Biochemist: The site we want to cover is chemically mixed. Several lysines give it positive charge, a phenylalanine and a tyrosine offer aromatic surface, and an alanine and a glycine leave little side chain to hold. A binder has to satisfy charge, grease and bare backbone together. The target is a DUF4442 domain-containing protein from Cellvibrionaceae, and the binder is a nanobody. Both are numbered sequentially along the chains shown.

Target sequence: MSQFLSMFQQMGSKEFSQGIGALAPYFSTIDPEVSDYRPSYCEMNLRNQVKVQNHLGSIHAIAICNAAELVAGLATDASIPANARWIAQAMNVQYLAKAKTDLKVVCDAAHINFSLPGEVTVPVAAYDFAGTKCFNAEITMNIKHAG
Starting nanobody: QVQLVESGGGLVQAGGSLRLSCAASGRTDSIYAIGWFRQAPGKEREIVGAIKWKSDETYYADSVRGRVTISRDYAQNTVYLQMNSLKPEDTAVYYCAAREETEDGEGSDDDGFDYWGQGTQVTVSS

This is the structural model for those sequences.
């Protein structure tokens, strides 16, 4: 039902990820690689590359926030009723460890009820190659139904 | 416990190659990943690459990608770091480190790796 989910299913991971700039240009600044996308779930790889690094060679905290909003938005979009829309209202983050490798950034919202209008809070976590949780976010989405 | 011993360091001219070895002993069945790290004088320790113990999936930092390869000898429980096209900026002490499997899959450790070798010096002359 979601246009984004339909595009992912038709095009596959690689072509969908390459097209994210057409959806929202700012997300393309991190070269997202969406690897799994289904209702209440989105996962992407965030590469540790020079343009997203801080001065110490780790992935910049704000680049991780960019990825977090992307996976949370995609998971939410695939989960709300067809006549609903959403907007991100707030993000609460914790920076738990240095992001020294690529990160797997995951929104697993399987326990979230997206059917009602109003606010829901979706979780995002990011893990490095060794399995260390480097980042945690809670993103508040405001869901509105059409009349 | 896991014990790790690096070997193979030394002096090499720029453009040369070197292979480092990391011999693992002890509870090697509990290893989730082996990582190679390096630390130059006055700099923070940085990851060079890593290999997952069960799947052989590898990771390489961008600064060395295309110039290094990590491989494993299953019979000897040894992980290798093959370095080619060495540059003076590759001069550092190289460490191998092991991340143990945990039942929850999420460690509480800040560093992400539990056991460390003593290090082996690599010096690349210009």
């Amino acid at each position: 039902m979601s246009q984004f989910l339909s595009m992912f299913q038709q095009m596959g991971s690689k072509e969908f990820s390459q097209g994210i700039g057409a959806l929202a240009p700012y997300f393309s600044t991190i070269d997202p690689e969406v690897s799994d996308y289904r209702p209440s779930y989105c996962e992407m790889n965030l590469r540790n590359q020079v343009k997203v690094q801080n001065h110490l060679g780790s992935i910049h905290a704000i680049a991780i926030c960019n990825a977090a909003e992307l996976v949370a938005g995609l998971a939410t979009d695939a989960s709300i009723p067809a006549n609903a829309r959403w907007i991100a209202q707030a993000m609460n983050v914790q920076y738990l460890a240095k992001a020294k490798t690529d990160l797997k950034v995951v929104c697993d919202a399987a326990h979230i009820n997206f059917s009602l209008p109003g606010e829901v809070t979706v979780p995002v976590a990011a893990y490095d190659f060794a399995g260390t949780k480097c980042f945690n976010a809670e993103i508040t989405m405001n869901i509105k139904h059409a009349g | 416990q896991v014990q790790l011993v690096e070997s193979g360091g030394g002096l090499v001219q720029a453009g040369g190659s070197l292979r480092l070895s990391c011999a693992a002993s002890g509870r090697t069945d509990s290893i989730y990943a082996i990582g190679w790290f390096r630390q130059a004088p006055g700099k923070e320790r940085e990851i060079v690459g890593a290999i997952k113990w069960k799947s052989d999936e590898t990771y390489y930092a961008d600064s060395v990608r295309g110039r290094v390869t990590i491989s494993r000898d299953y019979a000897q429980n040894t992980v290798y770091l093959q370095m080619n096209s060495l540059k003076p900026e590759d001069t550092a002490v190289y460490y191998c480190a092991a991340r143990e499997e945990t039942e929850d899959g999420e460690g509480s450790d800040d560093d992400g790796f539990d056991y460390w070798g003593q290090g082996t010096q690599v010096t690349v002359s210009s």

Structural biologist: Everything here, structures and outcomes alike, comes from computation rather than measurement, and real binding may differ. The starting nanobody is the first reference. The model does not settle on one way of docking it, so its contacts cannot be read reliably.

Biochemist: Then start in CDR2, the binder's second loop. What does the mutation Y to R at position 59 do?

Structural biologist: It is a poorer predicted binder than the reference, so Y59 stays. Neither version docks reliably, so no contact explains the result. One plausible reason is charge: arginine adds a positive group against a lysine-rich target and gives up an aromatic ring.

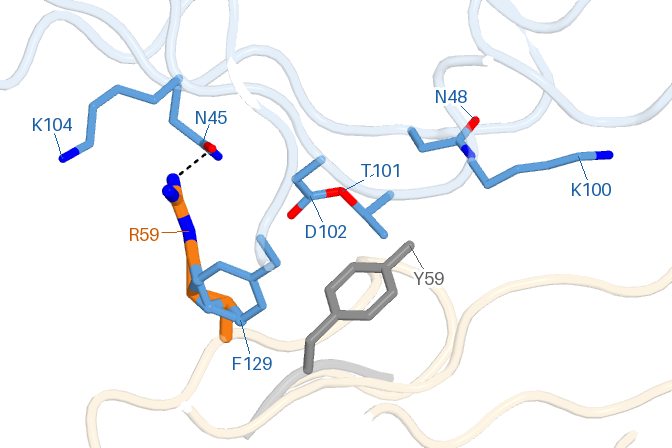
Close-up of Y59R, old side chain gray, new one orange and target residues blue, including K100, T101, D102 and F129. These views use one predicted model apiece and draw its polar contacts as dashes; the text follows the consensus of the predictions, so the two can differ.

Biochemist: Same position, same reference, but a neutral side chain: Y to N at position 59?

Structural biologist: The calculation disfavors this one too, and the reference stands. Asparagine is polar and uncharged, so added positive charge cannot be the whole story at this position. Losing the aromatic ring is common to both mutations, though without a dependable pose that remains an inference.

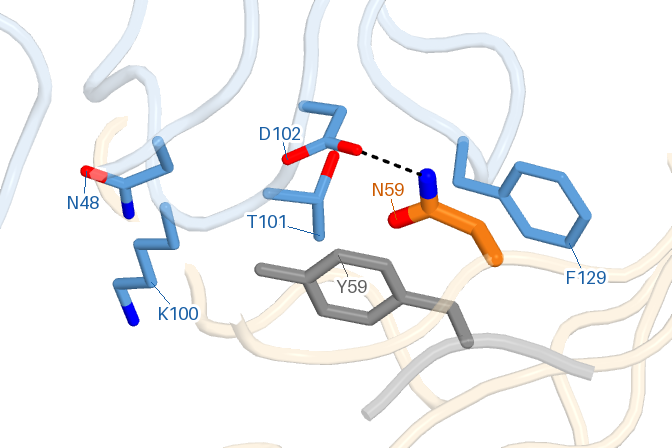
Close-up of Y59N with target residues N48, K100, T101, D102 and F129.

Biochemist: Two residues earlier in CDR2 the binder has an acid. What about E to F at position 57?

Structural biologist: The modelled interaction gets weaker, and E57 is kept. Phenylalanine replaces a negative charge with a greasy ring, which may suit a lysine-rich surface less well. The docking is again too uncertain to show what either side chain touches.

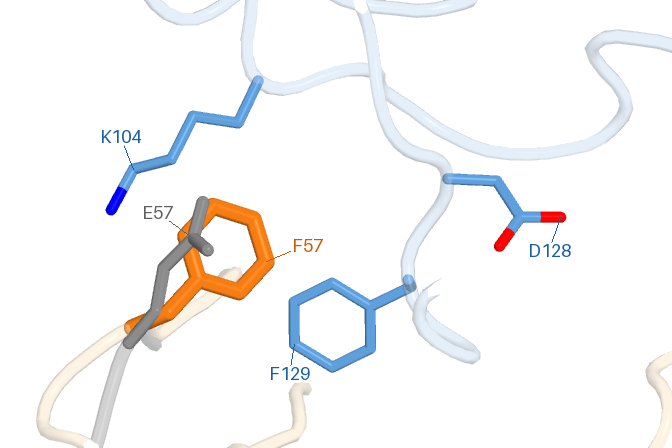
Close-up of E57F, with the old binder laid onto the new pose and target residues K104, D128 and F129 drawn.

Biochemist: Next, a pair on the unchanged reference: Y to R at position 59 again, now with D to S at position 109 in CDR3, the third loop.

Structural biologist: The pair is predicted to bind more weakly than the reference, and neither mutation is carried forward. Y59R is already unfavorable alone, so this round cannot say what D109S contributes. Serine does remove a negative charge, but no reliable contacts show whether that matters here.

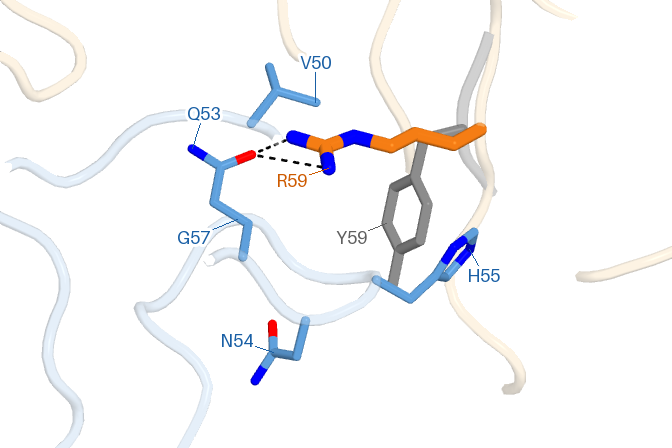
Close-up of Y59R from the double mutant, with the old binder laid onto the new pose and target residues V50, Q53, N54, H55 and G57 drawn.

Biochemist: Back to position 57, with a greasy side chain that has no ring: E to L?

Structural biologist: This is another poorer predicted binder, so the glutamate remains. Leucine, like phenylalanine, is hydrophobic and uncharged. The two results together hint that this position does not welcome grease, but no trustworthy contact confirms it.

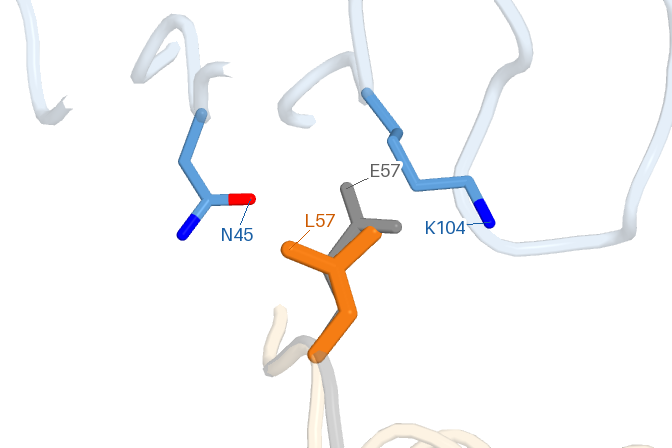
Close-up of E57L, with the old binder laid onto the new pose and target residues N45 and K104 drawn.

Biochemist: And if the charge is kept but the side chain is shortened, E to D at position 57?

Structural biologist: The prediction barely moves: the variant ranks level with the reference, which is left as it is. Aspartate keeps the negative charge, which may be why it is tolerated where the two hydrophobic residues are not. The pose is still unsettled, so the contacts can't test that.

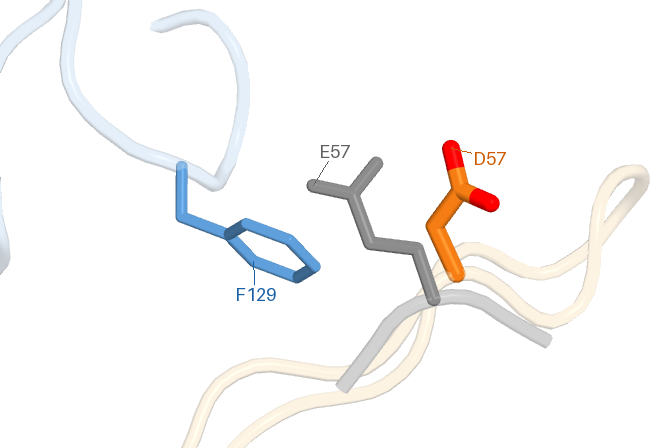
Close-up of E57D with target residue F129.

Biochemist: Now a second pair on that same reference: E to F at position 57 with G to Y at position 112, in CDR3.

Structural biologist: The modelled interface deteriorates, and both original residues stay. E57F is unfavorable by itself, so the effect of G112Y can't be separated. Tyrosine is far bulkier than glycine, but whether that bulk does harm here is unknown, because no dependable contacts are available.

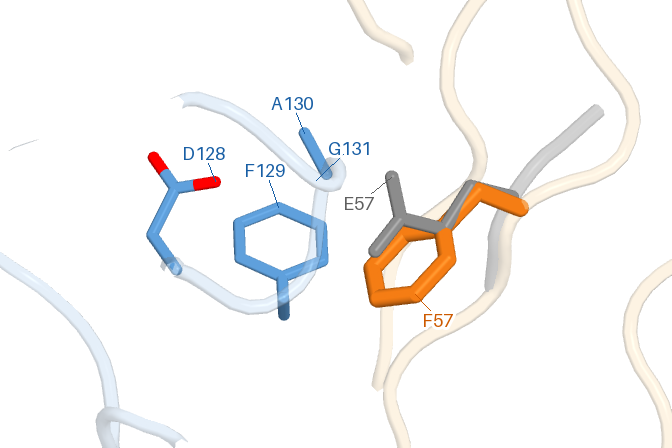
Close-up of E57F from the double mutant, with the old binder laid onto the new pose and target residues D128, F129, A130 and G131 drawn.

Biochemist: Still in CDR2, K to R at position 52 swaps one positive side chain for another. How does it fare?

Structural biologist: It is favored by the calculation and becomes the new reference. The model now docks the nanobody with confidence. R52's side chain hydrogen-bonds to the backbone of the target's F129 and also packs against that residue. Arginine's larger polar head group may let it do both jobs, though K52's contacts were never clear enough for a direct comparison.

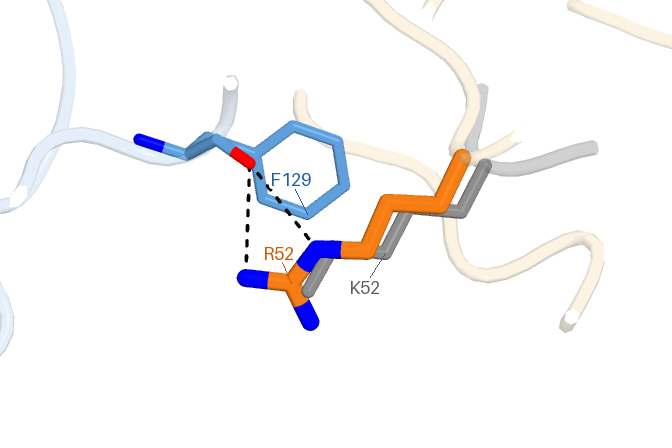
Close-up of K52R with target residue F129.

Biochemist: With R52 in the reference, turn to CDR3. D to N at position 111 removes a charge and changes little in size.

Structural biologist: The result is a poorer predicted binder, so D111 stays. In the reference, D111 packs against the target's K100 and hydrogen-bonds to it through its own backbone. N111 finds other partners: its side chain bonds to D128 and to the backbone of K98, and its backbone to T132. Elsewhere, the binder's A33 loses its packing on A130, R99 its bond to the backbone of G131, and G105 its backbone pairing with K133. Losing a negative charge beside lysines is a likely part of the cost.

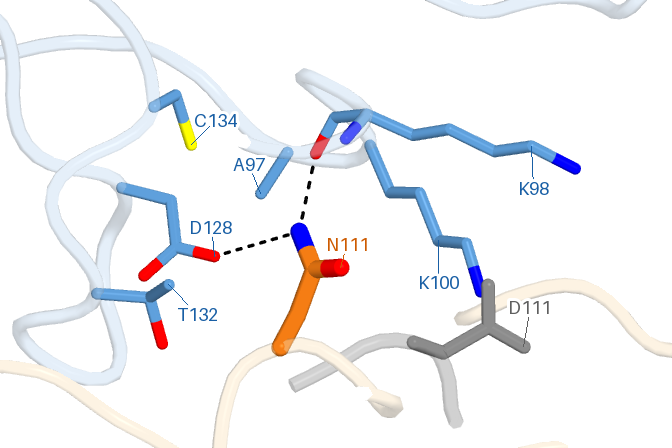
Close-up of D111N with target residues A97, K98, K100, D128, T132 and C134.

Biochemist: D104, also in CDR3, makes only a marginal contact with the target's K133. What if it goes from D to W?

Structural biologist: The modelled interaction weakens, and D104 is retained. W104 does gain surface, packing on the target's K104, Y127 and G131. But the binder's A33 no longer packs on A130, and R99 loses its hydrogen bonds to T132 and to the backbone of G131. The bulky ring may be displacing those neighbors, so more local contact does not mean a better interface.

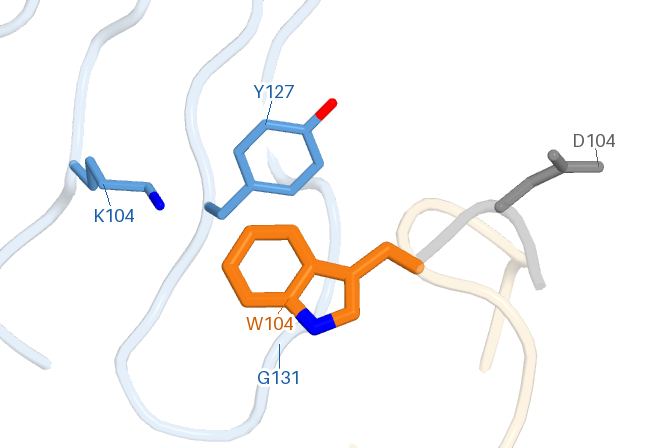
Close-up of D104W with target residues K104, Y127 and G131.

Biochemist: R99 itself sits in CDR3 and holds several of those contacts. Try R to K at position 99.

Structural biologist: There is no real change in predicted binding, and R99 stays in the reference. Its side chain hydrogen-bonds to T132 and to the backbones of A130 and G131, and packs on A130. K99 keeps only the packing. The contacts don't explain why losing those bonds costs so little. What survives the swap is a long, positively charged side chain.

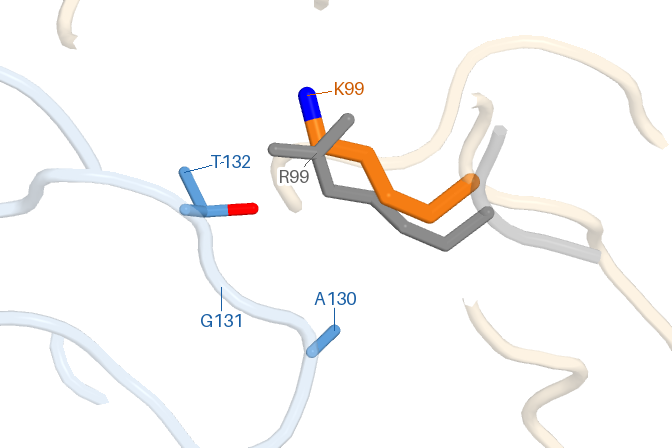
Close-up of R99K with target residues A130, G131 and T132.

Biochemist: Return to position 59, where the reference still has its tyrosine. What does Y to W do?

Structural biologist: The modelled interface improves, and W59 joins R52 in the reference. Y59 packs on the target's T101, D102 and F129. W59 keeps all three contacts and adds a hydrogen bond to D102, while R99 gains packing on G131. Tryptophan offers a larger aromatic surface and still has a polar group, which plausibly suits this mixed spot.

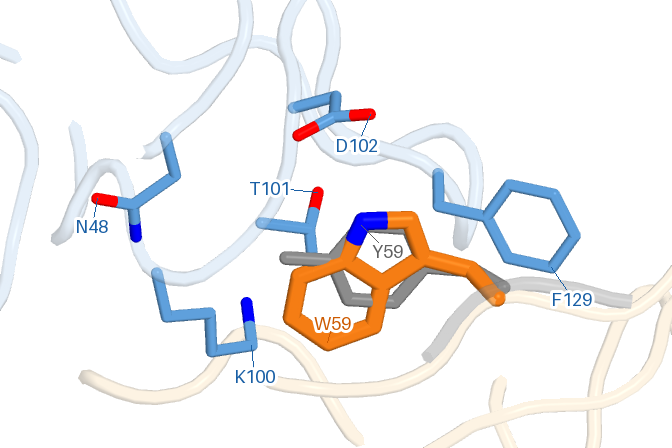
Close-up of Y59W with target residues N48, K100, T101, D102 and F129.

Biochemist: On that new reference, change position 99 again, this time from R to Y.

Structural biologist: The predicted binding gets much weaker, and R99 is kept. The arginine packs on A130 and G131, and hydrogen-bonds to T132 and to the backbones of A130 and G131. With Y99, the model loses its confident docking altogether. Lysine was tolerated here and tyrosine is not, which suggests that the positive charge matters more than an aromatic ring.

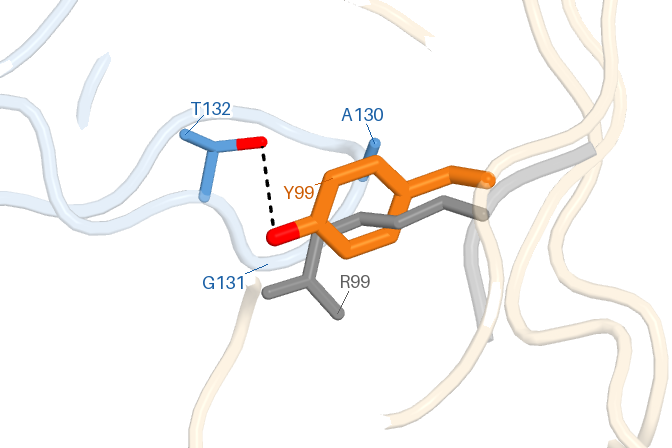
Close-up of R99Y with target residues A130, G131 and T132.

Biochemist: Near the end of CDR3, F113 packs on the target's K100 and A130. What about F to I at position 113?

Structural biologist: The calculation disfavors it, so the phenylalanine stays. I113 keeps no lasting contact with the target, and R99 loses its packing on G131. A new hydrogen bond from G112's backbone to T132 does not make up for that. Isoleucine is also hydrophobic, so the missing piece may be the broad aromatic face.

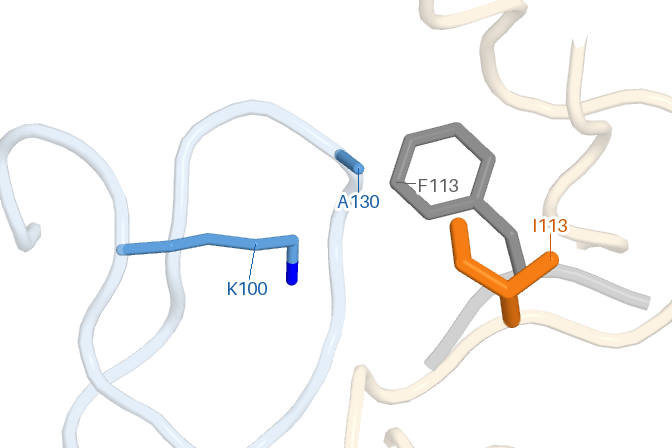
Close-up of F113I with target residues K100 and A130.

Biochemist: Another pair now: Y to S at position 32 in CDR1, the first loop, and S to G at position 108 in CDR3.

Structural biologist: Together they give a better predicted binder, and both enter the reference. Y32 packs on A130 and G131, whereas S32's side chain hydrogen-bonds to the backbone of A130. Position 108 has no steady target contact before or after. Around them, D104 gains a hydrogen bond to Y127, G112's backbone bonds to T132, and R99 trades its contacts with G131 and its bond to A130's backbone for packing on T132. A small polar residue may suit this tight spot, but the round can't divide the credit.

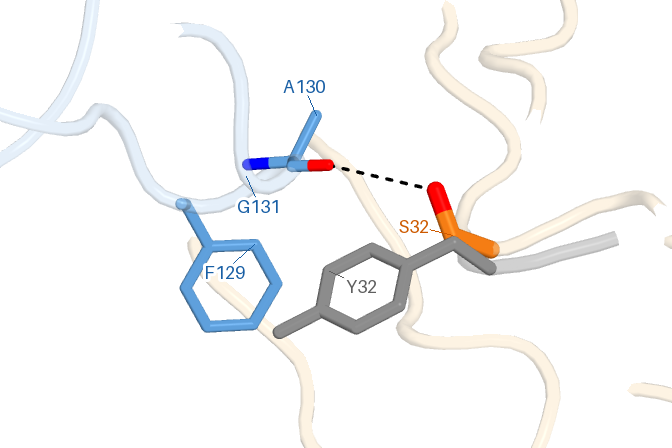
Close-up of Y32S with target residues F129, A130 and G131.

Biochemist: In this reference, D111 forms a salt bridge with the target's K98. What follows from D to H at position 111?

Structural biologist: The variant is predicted to bind far more weakly, and D111 remains. The salt bridge disappears, and with it any confident docking. Histidine lacks aspartate's negative charge, so it is a poor match for a lysine. The milder loss with asparagine points the same way.

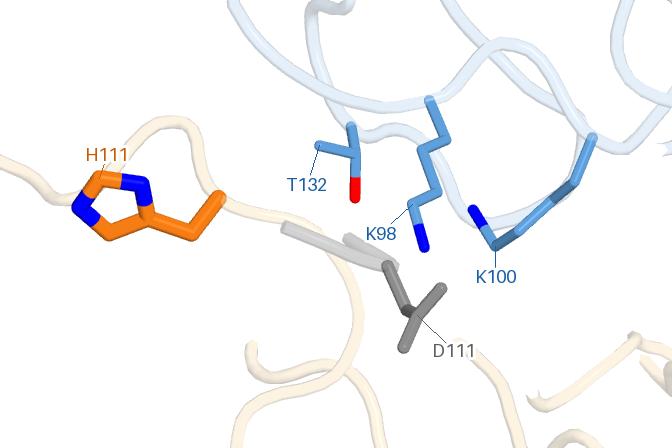
Close-up of D111H, with the variant laid onto the earlier design's pose and target residues K98, K100 and T132 drawn.

Biochemist: So which design stands as the overall best?

Structural biologist: The one carrying K52R, Y59W, Y32S and S108G. It is a far better predicted binder than the starting nanobody, with a confidently modelled interface.

Final nanobody: QVQLVESGGGLVQAGGSLRLSCAASGRTDSISAIGWFRQAPGKEREIVGAIRWKSDETWYADSVRGRVTISRDYAQNTVYLQMNSLKPEDTAVYYCAAREETEDGEGGDDDGFDYWGQGTQVTVSS

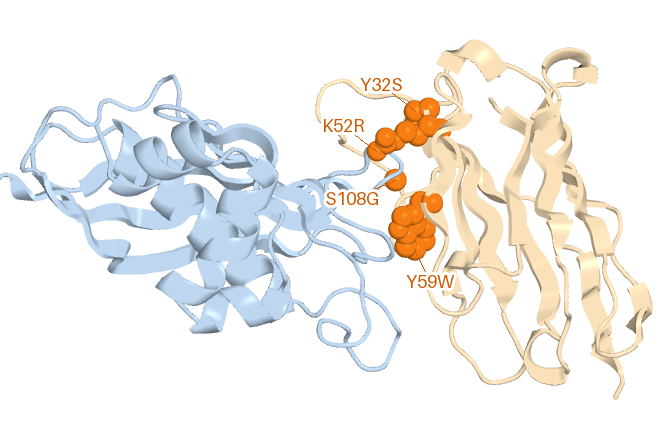
The whole final complex, with the target pale blue, the binder pale orange and the side chains that differ from the start shown as orange spheres.

Biochemist: What, then, does this target want from a binder?

Structural biologist: The predictions favor matching each part of the site separately. In CDR2, position 52 wants arginine, to grip F129 by both backbone and ring. Position 59 wants a large aromatic, with tryptophan ahead of tyrosine, and arginine or asparagine there is best avoided. Position 57 seems to prefer an acid over grease, though no contact explains why.

In CDR3, position 111 wants aspartate facing K98; even asparagine costs something. D104 can reach K133 and Y127, and a bulky tryptophan is disfavored there. Position 99 calls for a long, positive side chain, and position 113 for phenylalanine rather than isoleucine.

In CDR1, serine at position 32 looks suitable beside A130, but it was only seen together with S108G, so that lesson is tentative. D109S and G112Y remain unresolved, since each was tried only alongside a mutation already unfavorable alone. The broad advice is to set acids against the lysines, aromatics around F129 and K100, and small or hydrogen-bonding groups where the target shows mostly backbone, and not to trade those for sheer bulk.